# Substitutions in a nanobody against an Xcc1710-like protein

Target, an Xcc1710-like domain-containing protein from Betaproteobacteria: MKLHEQRVAHLNTVTGYGPGYIEINGARHAGNLIVVAAAVQSWAVAGFESLQRQDFDPVLSHEPEVVLLGTGLRHRLVHPALTASLARAGVALEAMDTRAACRTYNILVSDGRRVAGALLQEVAGS

Starting nanobody (VHH): QVQLQESGGGLVQAGGSLRLSCAASGSISSIDDAGWYRQAPGKQREFVAISINSVTFYAGSVKGRFTISRDNAKNTVYLQMNSLEPEDTAVYYCNVYWEDKDYWGQGTQVTVSA

Predicted complex (target, then binder):
């Protein structure tokens, strides 16, 4: 128990956000992001409307049980085929606005869950 | 502004059930983000259940026994607690997120006797 908790002692959590950035452990990150307990990565996607199954391959490489898709300023519905394709890989895909995804990610990662945040940033300020 | 009023706590035998309610009043007309947390004496507050839009998540210790739900007409969030165990004894707090702010109820005591 303690040993597993020590391996995630450098737990990535969202500590803030603002126009064009999300702050992870006090560091600002521009652009779309993948965040998991042990890693923060740029997510090279064109945007919500063009999301495809293969865009999630770098997310799934972290072996999450659940992916929280942050859809930007407001909640946007993903095509059911995308949700089904991730479910066939054993991964729940849950879409919500990006700030809700950040809050939910923090709750789940702190509970020890294998959660990935796939976070689209708001483009209204760009 | 939002005010939360919890009810439904009490003393129950192990194996029993309780239903907690959290009534929101004020300007909140659609509860998208709500949750239940609990705190046992001498312990840190812990996550129990959250409801984000149509998605729910549960702490591992309560999964399969507790169900979060809501009644939009009554602006009320519920926690149905089944198969209660002595380890579930705690003060239970309702949480609602509204306009970039967290609101908390005052808590309701749940006591599960062996």
């Amino acid at each position: 128990m303690k040993l597993h908790e020590q391996r995630v002692a450098h737990l990535n959590t969202v500590t803030g956000y603002g126009p064009g950035y999300i702050e992870i452990n006090g560091a600002r990150h521009a652009g779309n992001l993948i965040v998991v307990a042990a890693a923060v990565q740029s997510w090279a996607v064109a945007g919500f409307e063009s999301l495809q199954r293969q865009d999630f391959d770098p997310v799934l490489s972290h072996e999450p049980e659940v992916v929280l898709l942050g859809t930007g300023l407001r909640h946007r519905l993903v095509h059911p085929a995308l949700t089904a394709s991730l479910a066939r890989a054993g991964v729940a895909l849950e879409a919500m606005d990006t700030r809700a995804a950040c809050r939910t990610y923090n709750i789940l990662v702190s509970d020890g869950r294998r959660v990935a945040g796939a976070l689209l940033q708001e483009v209204a300020g760009s | 502004q939002v005010q939360l009023q919890e009810s439904g706590g009490g003393l129950v035998q192990a194996g029993g059930s309780l239903r907690l309610s959290c009534a929101a009043s004020g300007s909140i007309s659609s509860i998208d983000d709500a949750g239940w947390y609990r705190q046992a004496p001498g312990k840190q507050r812990e996550f129990v259940a959250i409801s984000i839009n149509s998605v729910t998540f549960y702490a591992g210790s309560v999964k399969g026994r507790f169900t979060i739900s809501r009644d939009n007409a009554k602006n009320t969030v519920y926690l149905q607690m089944n198969s209660l165990e002595p380890e579930d004894t705690a003060v239970y707090y309702c949480n609602v997120y509204w306009e970039d702010k967290d609101y908390w109820g005052q808590g309701t005591q749940v006591t599960v006797s062996a």

The target site combines helical residues (R99, A100, R103, T104, I107, L108, D111), strand residues (Y17, V66, L68, E94, M96) and loop residues H75 and R113. Numbering runs sequentially along each chain, without an antibody scheme. All structures and binding effects here come from computation, not measurement. Each substitution is made in the nanobody, on the best design so far.

## S54->D and V55->A

Q: What do S54->D and V55->A in CDR2 do to predicted affinity?

A: They raise it, and both are kept. Position 54 has no steady target contact either way, and A55 rests against target E94 as valine did. Nanobody Y97 gains a hydrogen bond to target Y17. Neither substitution can be credited individually.

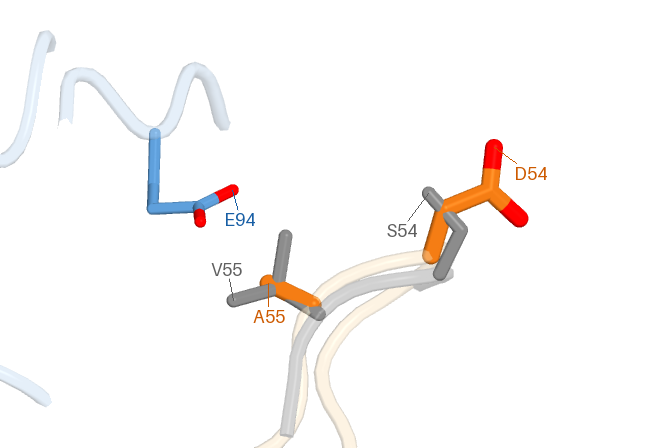
S54->D and V55->A near target E94, with old side chains gray, new ones orange and target residues blue. Only one of the repeated predictions is pictured each time, with dashes for its possible hydrogen bonds; some don't hold up in repeat predictions, and the text doesn't count them.

## D100->E

Q: Predict the consequence of D100->E in CDR3 for target engagement.

A: Probably weaker engagement. Glutamate keeps the salt bridge to target R99, but nanobody Y97 loses its hydrogen bond to target Y17. The longer side chain may nudge the loop. D100 stays.

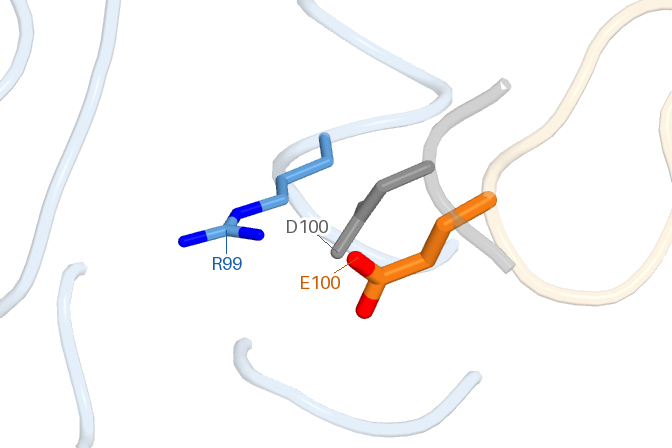
D100->E with target R99.

## I52->V

Q: Which is predicted to bind more tightly, the I52->V variant or the best design so far?

A: The variant, so V52 is carried forward. Both CDR2 side chains lie against target M96. The contacts do not explain the gain, though valine, one carbon smaller, may fit more comfortably.

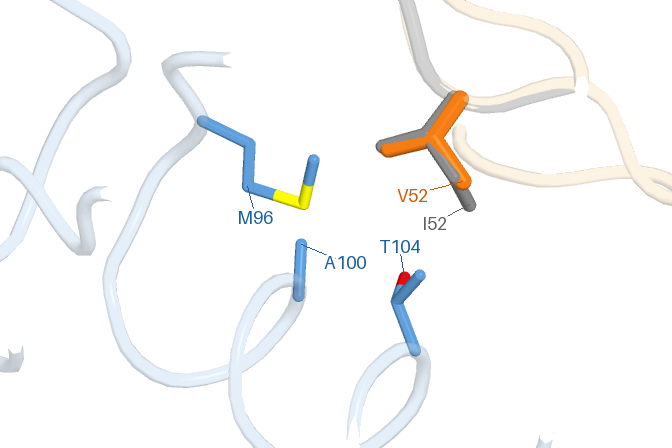
I52->V with target M96, A100 and T104.

## V52->L

Q: V52->L would impair recognition of the target. True?

A: True, predicted recognition suffers greatly. Leucine reaches target A100 as well as M96, and nanobody D102 gains a salt bridge to target R103. However, nanobody F57 loses M96 and Y97 loses its hydrogen bond to R103. Leucine's longer reach may crowd the interface.

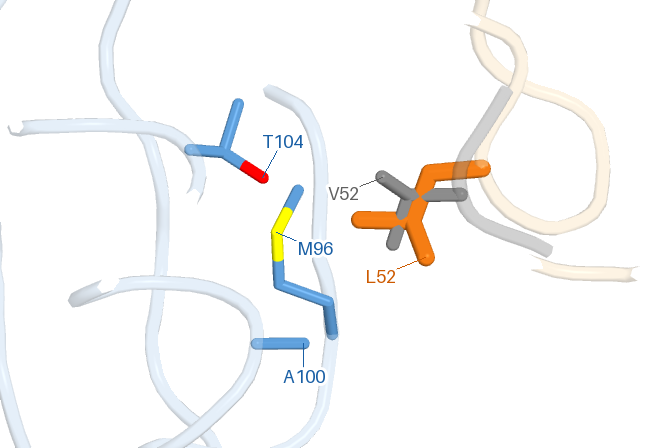
V52->L with target M96, A100 and T104.

## D33->Y

Q: What is the predicted binding consequence of D33->Y in CDR1?

A: Decline. Tyrosine trades a salt bridge with target R103 for packing against M96 and A100. New hydrogen bonds form elsewhere, but nanobody F47, N53 and F57 lose contact with target L108, H75 and L68, respectively. The bulky ring may unsettle the surrounding fit.

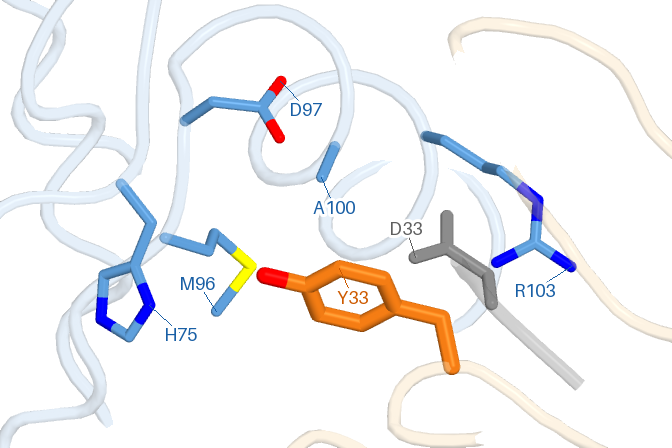
D33->Y with target H75, M96, D97, A100 and R103.

## D33->I and Y97->F

Q: Is D33->I with Y97->F an upgrade for predicted binding?

A: No, it's a sideways move, and neither is kept. Both new side chains touch target R103, but the salt bridge from position 33 and the hydrogen bond from 97 are gone. Nanobody D102 now pairs with R103, and D100 hydrogen-bonds to target Y17, perhaps compensating.

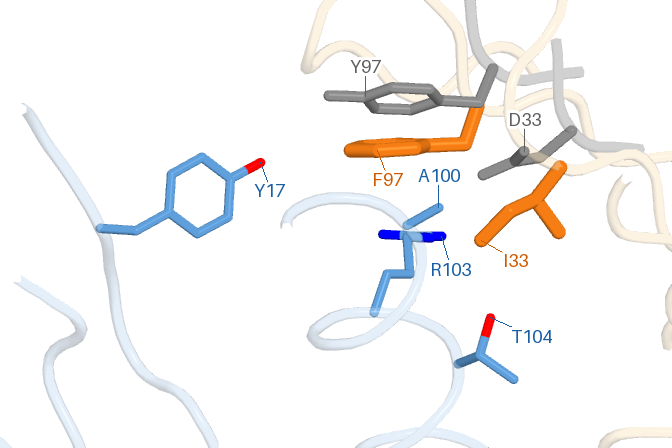
D33->I and Y97->F with target Y17, A100, R103 and T104.

## V52->M

Q: What does V52->M do to predicted affinity?

A: It lowers it sharply. Valine sits against target M96, whereas the methionine variant cannot be placed reliably on the target, leaving no contacts to interpret. The result is consistent with limited room at position 52.

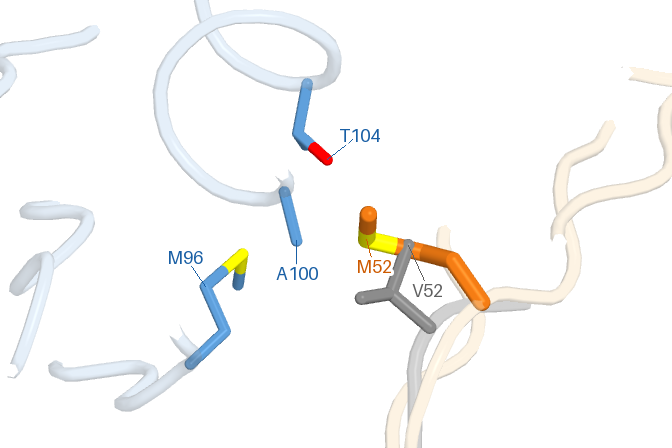
V52->M with target M96, A100 and T104.

## F57->Y and Y97->M

Q: Predict the consequence of F57->Y with Y97->M for engagement.

A: Probably much weaker engagement. F57, in CDR2, lies against target L68, E94, M96, T104 and L108. With both substitutions the nanobody shifts, and Y57 instead meets target H75, M96, D97 and A100, hydrogen-bonding to D97. M97 touches target R103 without tyrosine's hydrogen bond. This pair alone cannot show which substitution is responsible.

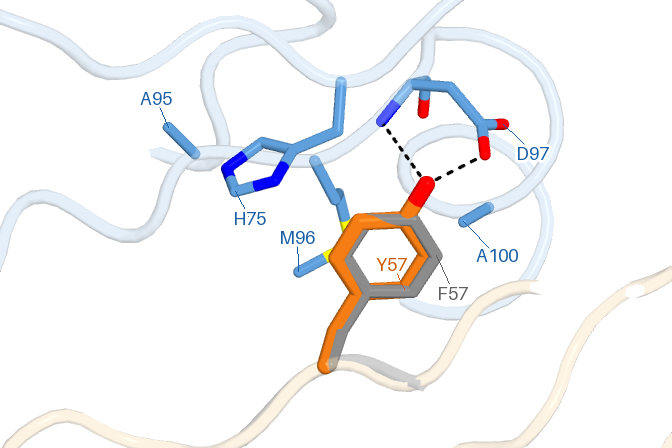
F57->Y with target H75, A95, M96, D97 and A100, the old nanobody overlaid on the new pose.

## F57->Y

Q: Which is predicted to bind more tightly, the variant with only F57->Y or the best design so far?

A: The best design so far, by a wide margin. Tyrosine keeps target T104 and L108 but loses L68, E94 and M96. This largely hydrophobic patch probably has trouble accommodating the added hydroxyl, which is enough for a large loss without Y97->M.

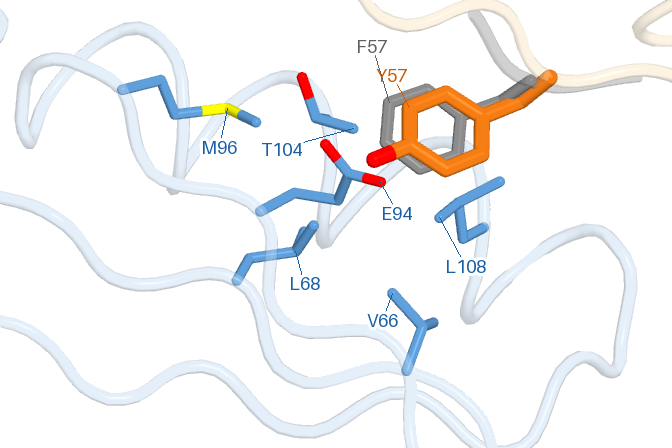
F57->Y with target V66, L68, E94, M96, T104 and L108.

## A55->L

Q: A55->L would impair recognition of the target. True?

A: True, predicted recognition is impaired. Leucine touches target E94 just as alanine does, while nanobody N53 loses target H75. Extra hydrophobic bulk beside an acidic residue seems to offer little and may displace CDR2.

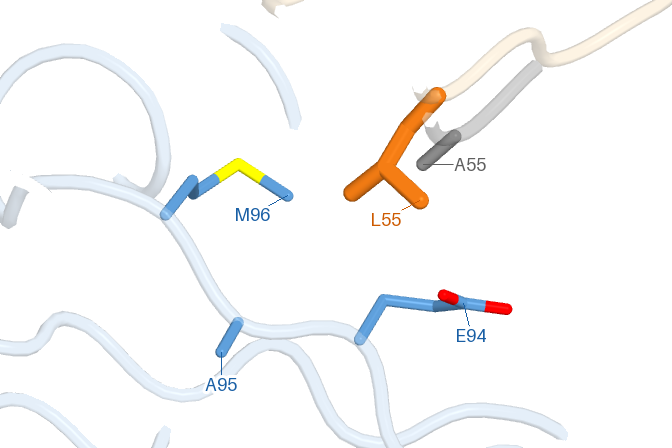
A55->L with target E94, A95 and M96.

## A59->K and D100->E

Q: What is the predicted binding consequence of A59->K with D100->E?

A: None. In CDR2, K59 forms a salt bridge with target D111, which alanine only grazes. E100 forms one with target R99, where D100 now makes only marginal contact. Since D100->E alone fared worse on an earlier design, opposing effects may cancel. Neither is kept.

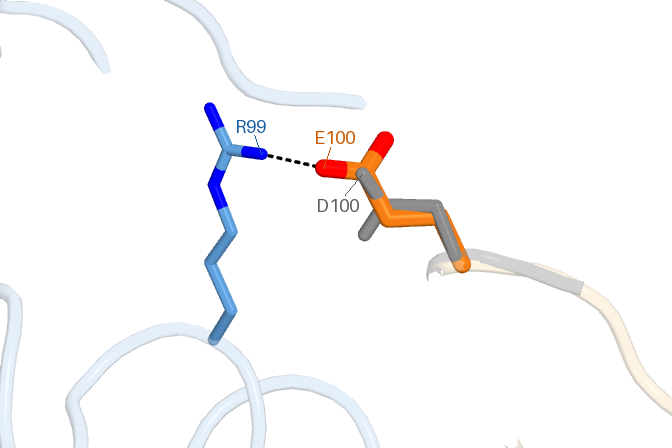
D100->E with target R99.

## N53->R and D100->N

Q: Is N53->R with D100->N an upgrade for predicted binding?

A: No, it's a downgrade. In CDR2, R53 leaves target H75 to pair with D97 and touch A100, while N100 has no stable target contact. Nanobody Y97 loses its hydrogen bond to target R103, although N95 and D102 now engage that arginine. Either substitution could be responsible.

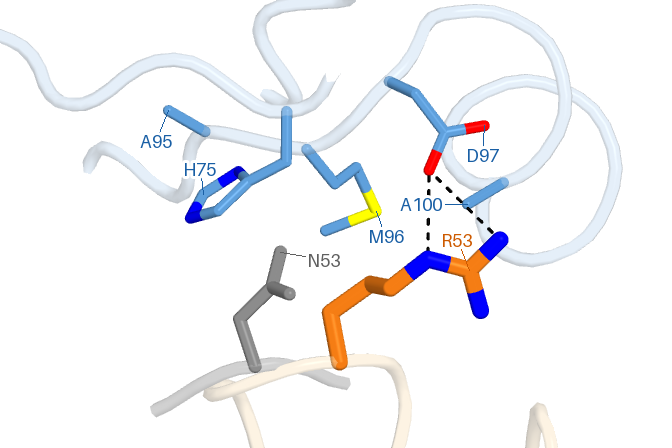
N53->R with target H75, A95, M96, D97 and A100.

## F57->P

Q: What does F57->P do to predicted affinity?

A: It lowers it greatly. The ring's broad packing shrinks to a faint contact with target T104, and nanobody Y97 loses its hydrogen bond to target R103. Proline probably leaves the hydrophobic patch uncovered and may also distort the backbone.

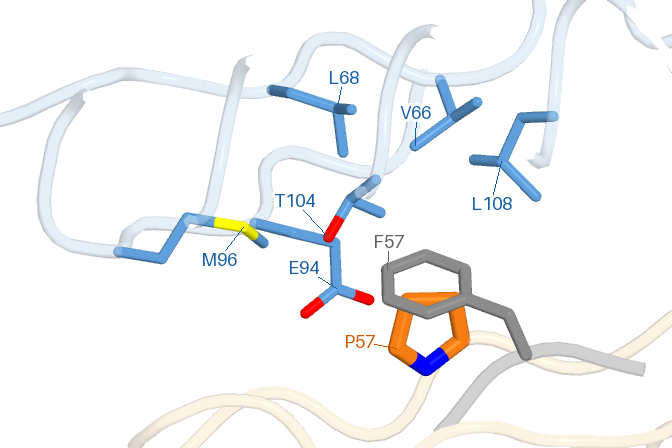
F57->P with target V66, L68, E94, M96, T104 and L108.

## D100->Y

Q: Predict the consequence of D100->Y for engagement.

A: Probably no change, so D100 stays. Aspartate only brushes target R99, and tyrosine only brushes R99 and Y17. Nanobody D33 picks up a salt bridge to R99, and N95 replaces Y97 in hydrogen-bonding to target R103. These flexible arginines seem able to switch partners.

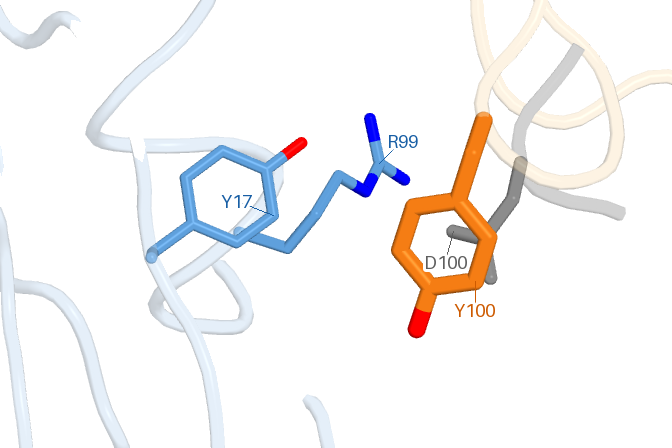
D100->Y with target Y17 and R99.

## Y97->H

Q: Which is predicted to bind more tightly, the Y97->H variant or the best design so far?

A: The variant, so H97 is carried forward. Like tyrosine, this CDR3 histidine lies against target R103 and hydrogen-bonds to it. The smaller ring may do so with better geometry, but the contacts do not reveal why it gains.

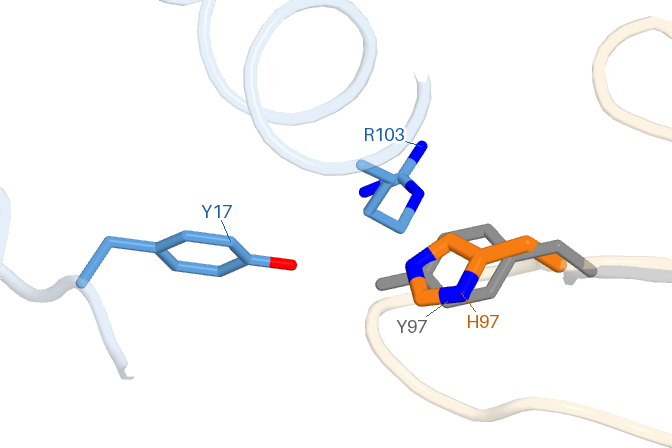
Y97->H with target Y17 and R103.

## F57->I and D100->I

Q: F57->I with D100->I would impair recognition of the target. True?

A: True, predicted recognition is severely impaired. I57 keeps target E94 and L108 but loses L68, M96 and T104. I100 gives up the salt bridge that D100 makes with target R99 in the H97 design. The other position 57 variants suggest that losing the ring matters, but the two effects are not separated.

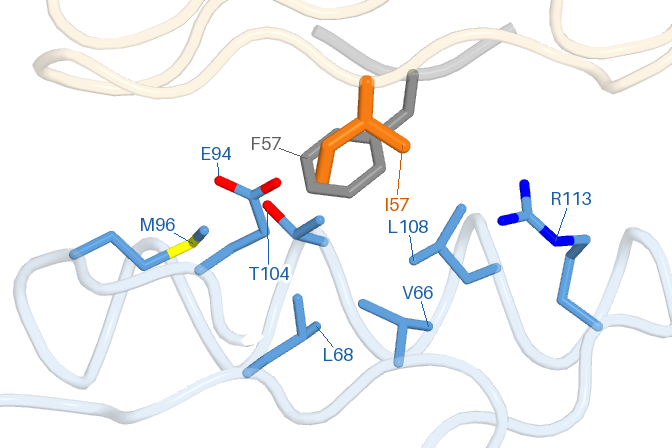
F57->I with target V66, L68, E94, M96, T104, L108 and R113.

## What the target wants

The best design overall carries I52->V, S54->D, V55->A and Y97->H, and is predicted to bind far better than the start, with a confidently modelled interface.

Final sequence: QVQLQESGGGLVQAGGSLRLSCAASGSISSIDDAGWYRQAPGKQREFVAISVNDATFYAGSVKGRFTISRDNAKNTVYLQMNSLEPEDTAVYYCNVHWEDKDYWGQGTQVTVSA

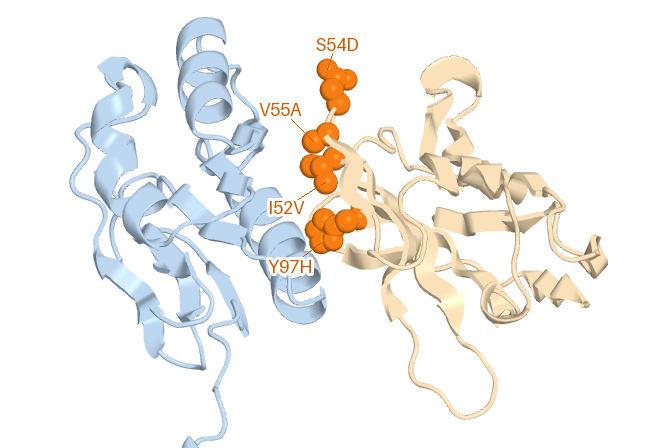
The final complex, with the target pale blue, the nanobody pale orange and side chains that differ from the start as orange spheres.

The predictions favor a hydrophobic center built on nanobody F57, covering target L68, M96, T104 and L108. Every variant replacing it fares far worse. Nanobody F47 and I50 extend the packing over target I107, and the Y58 backbone hydrogen-bonds to target R113, though these positions are untested.

Small side chains are favored nearby: valine at 52 against target M96, and alanine over leucine at 55 beside target E94. Around target R103, the predictions favor aspartate over tyrosine at 33, and at 97 a compact ring that can hydrogen-bond. Nanobody D100 pairs with target R99, but that contact comes and goes, and tyrosine is tolerated there.

The predictions argue against longer side chains at 52, bulk at 55 and replacing F57, and they show that an added salt bridge does not guarantee a better design.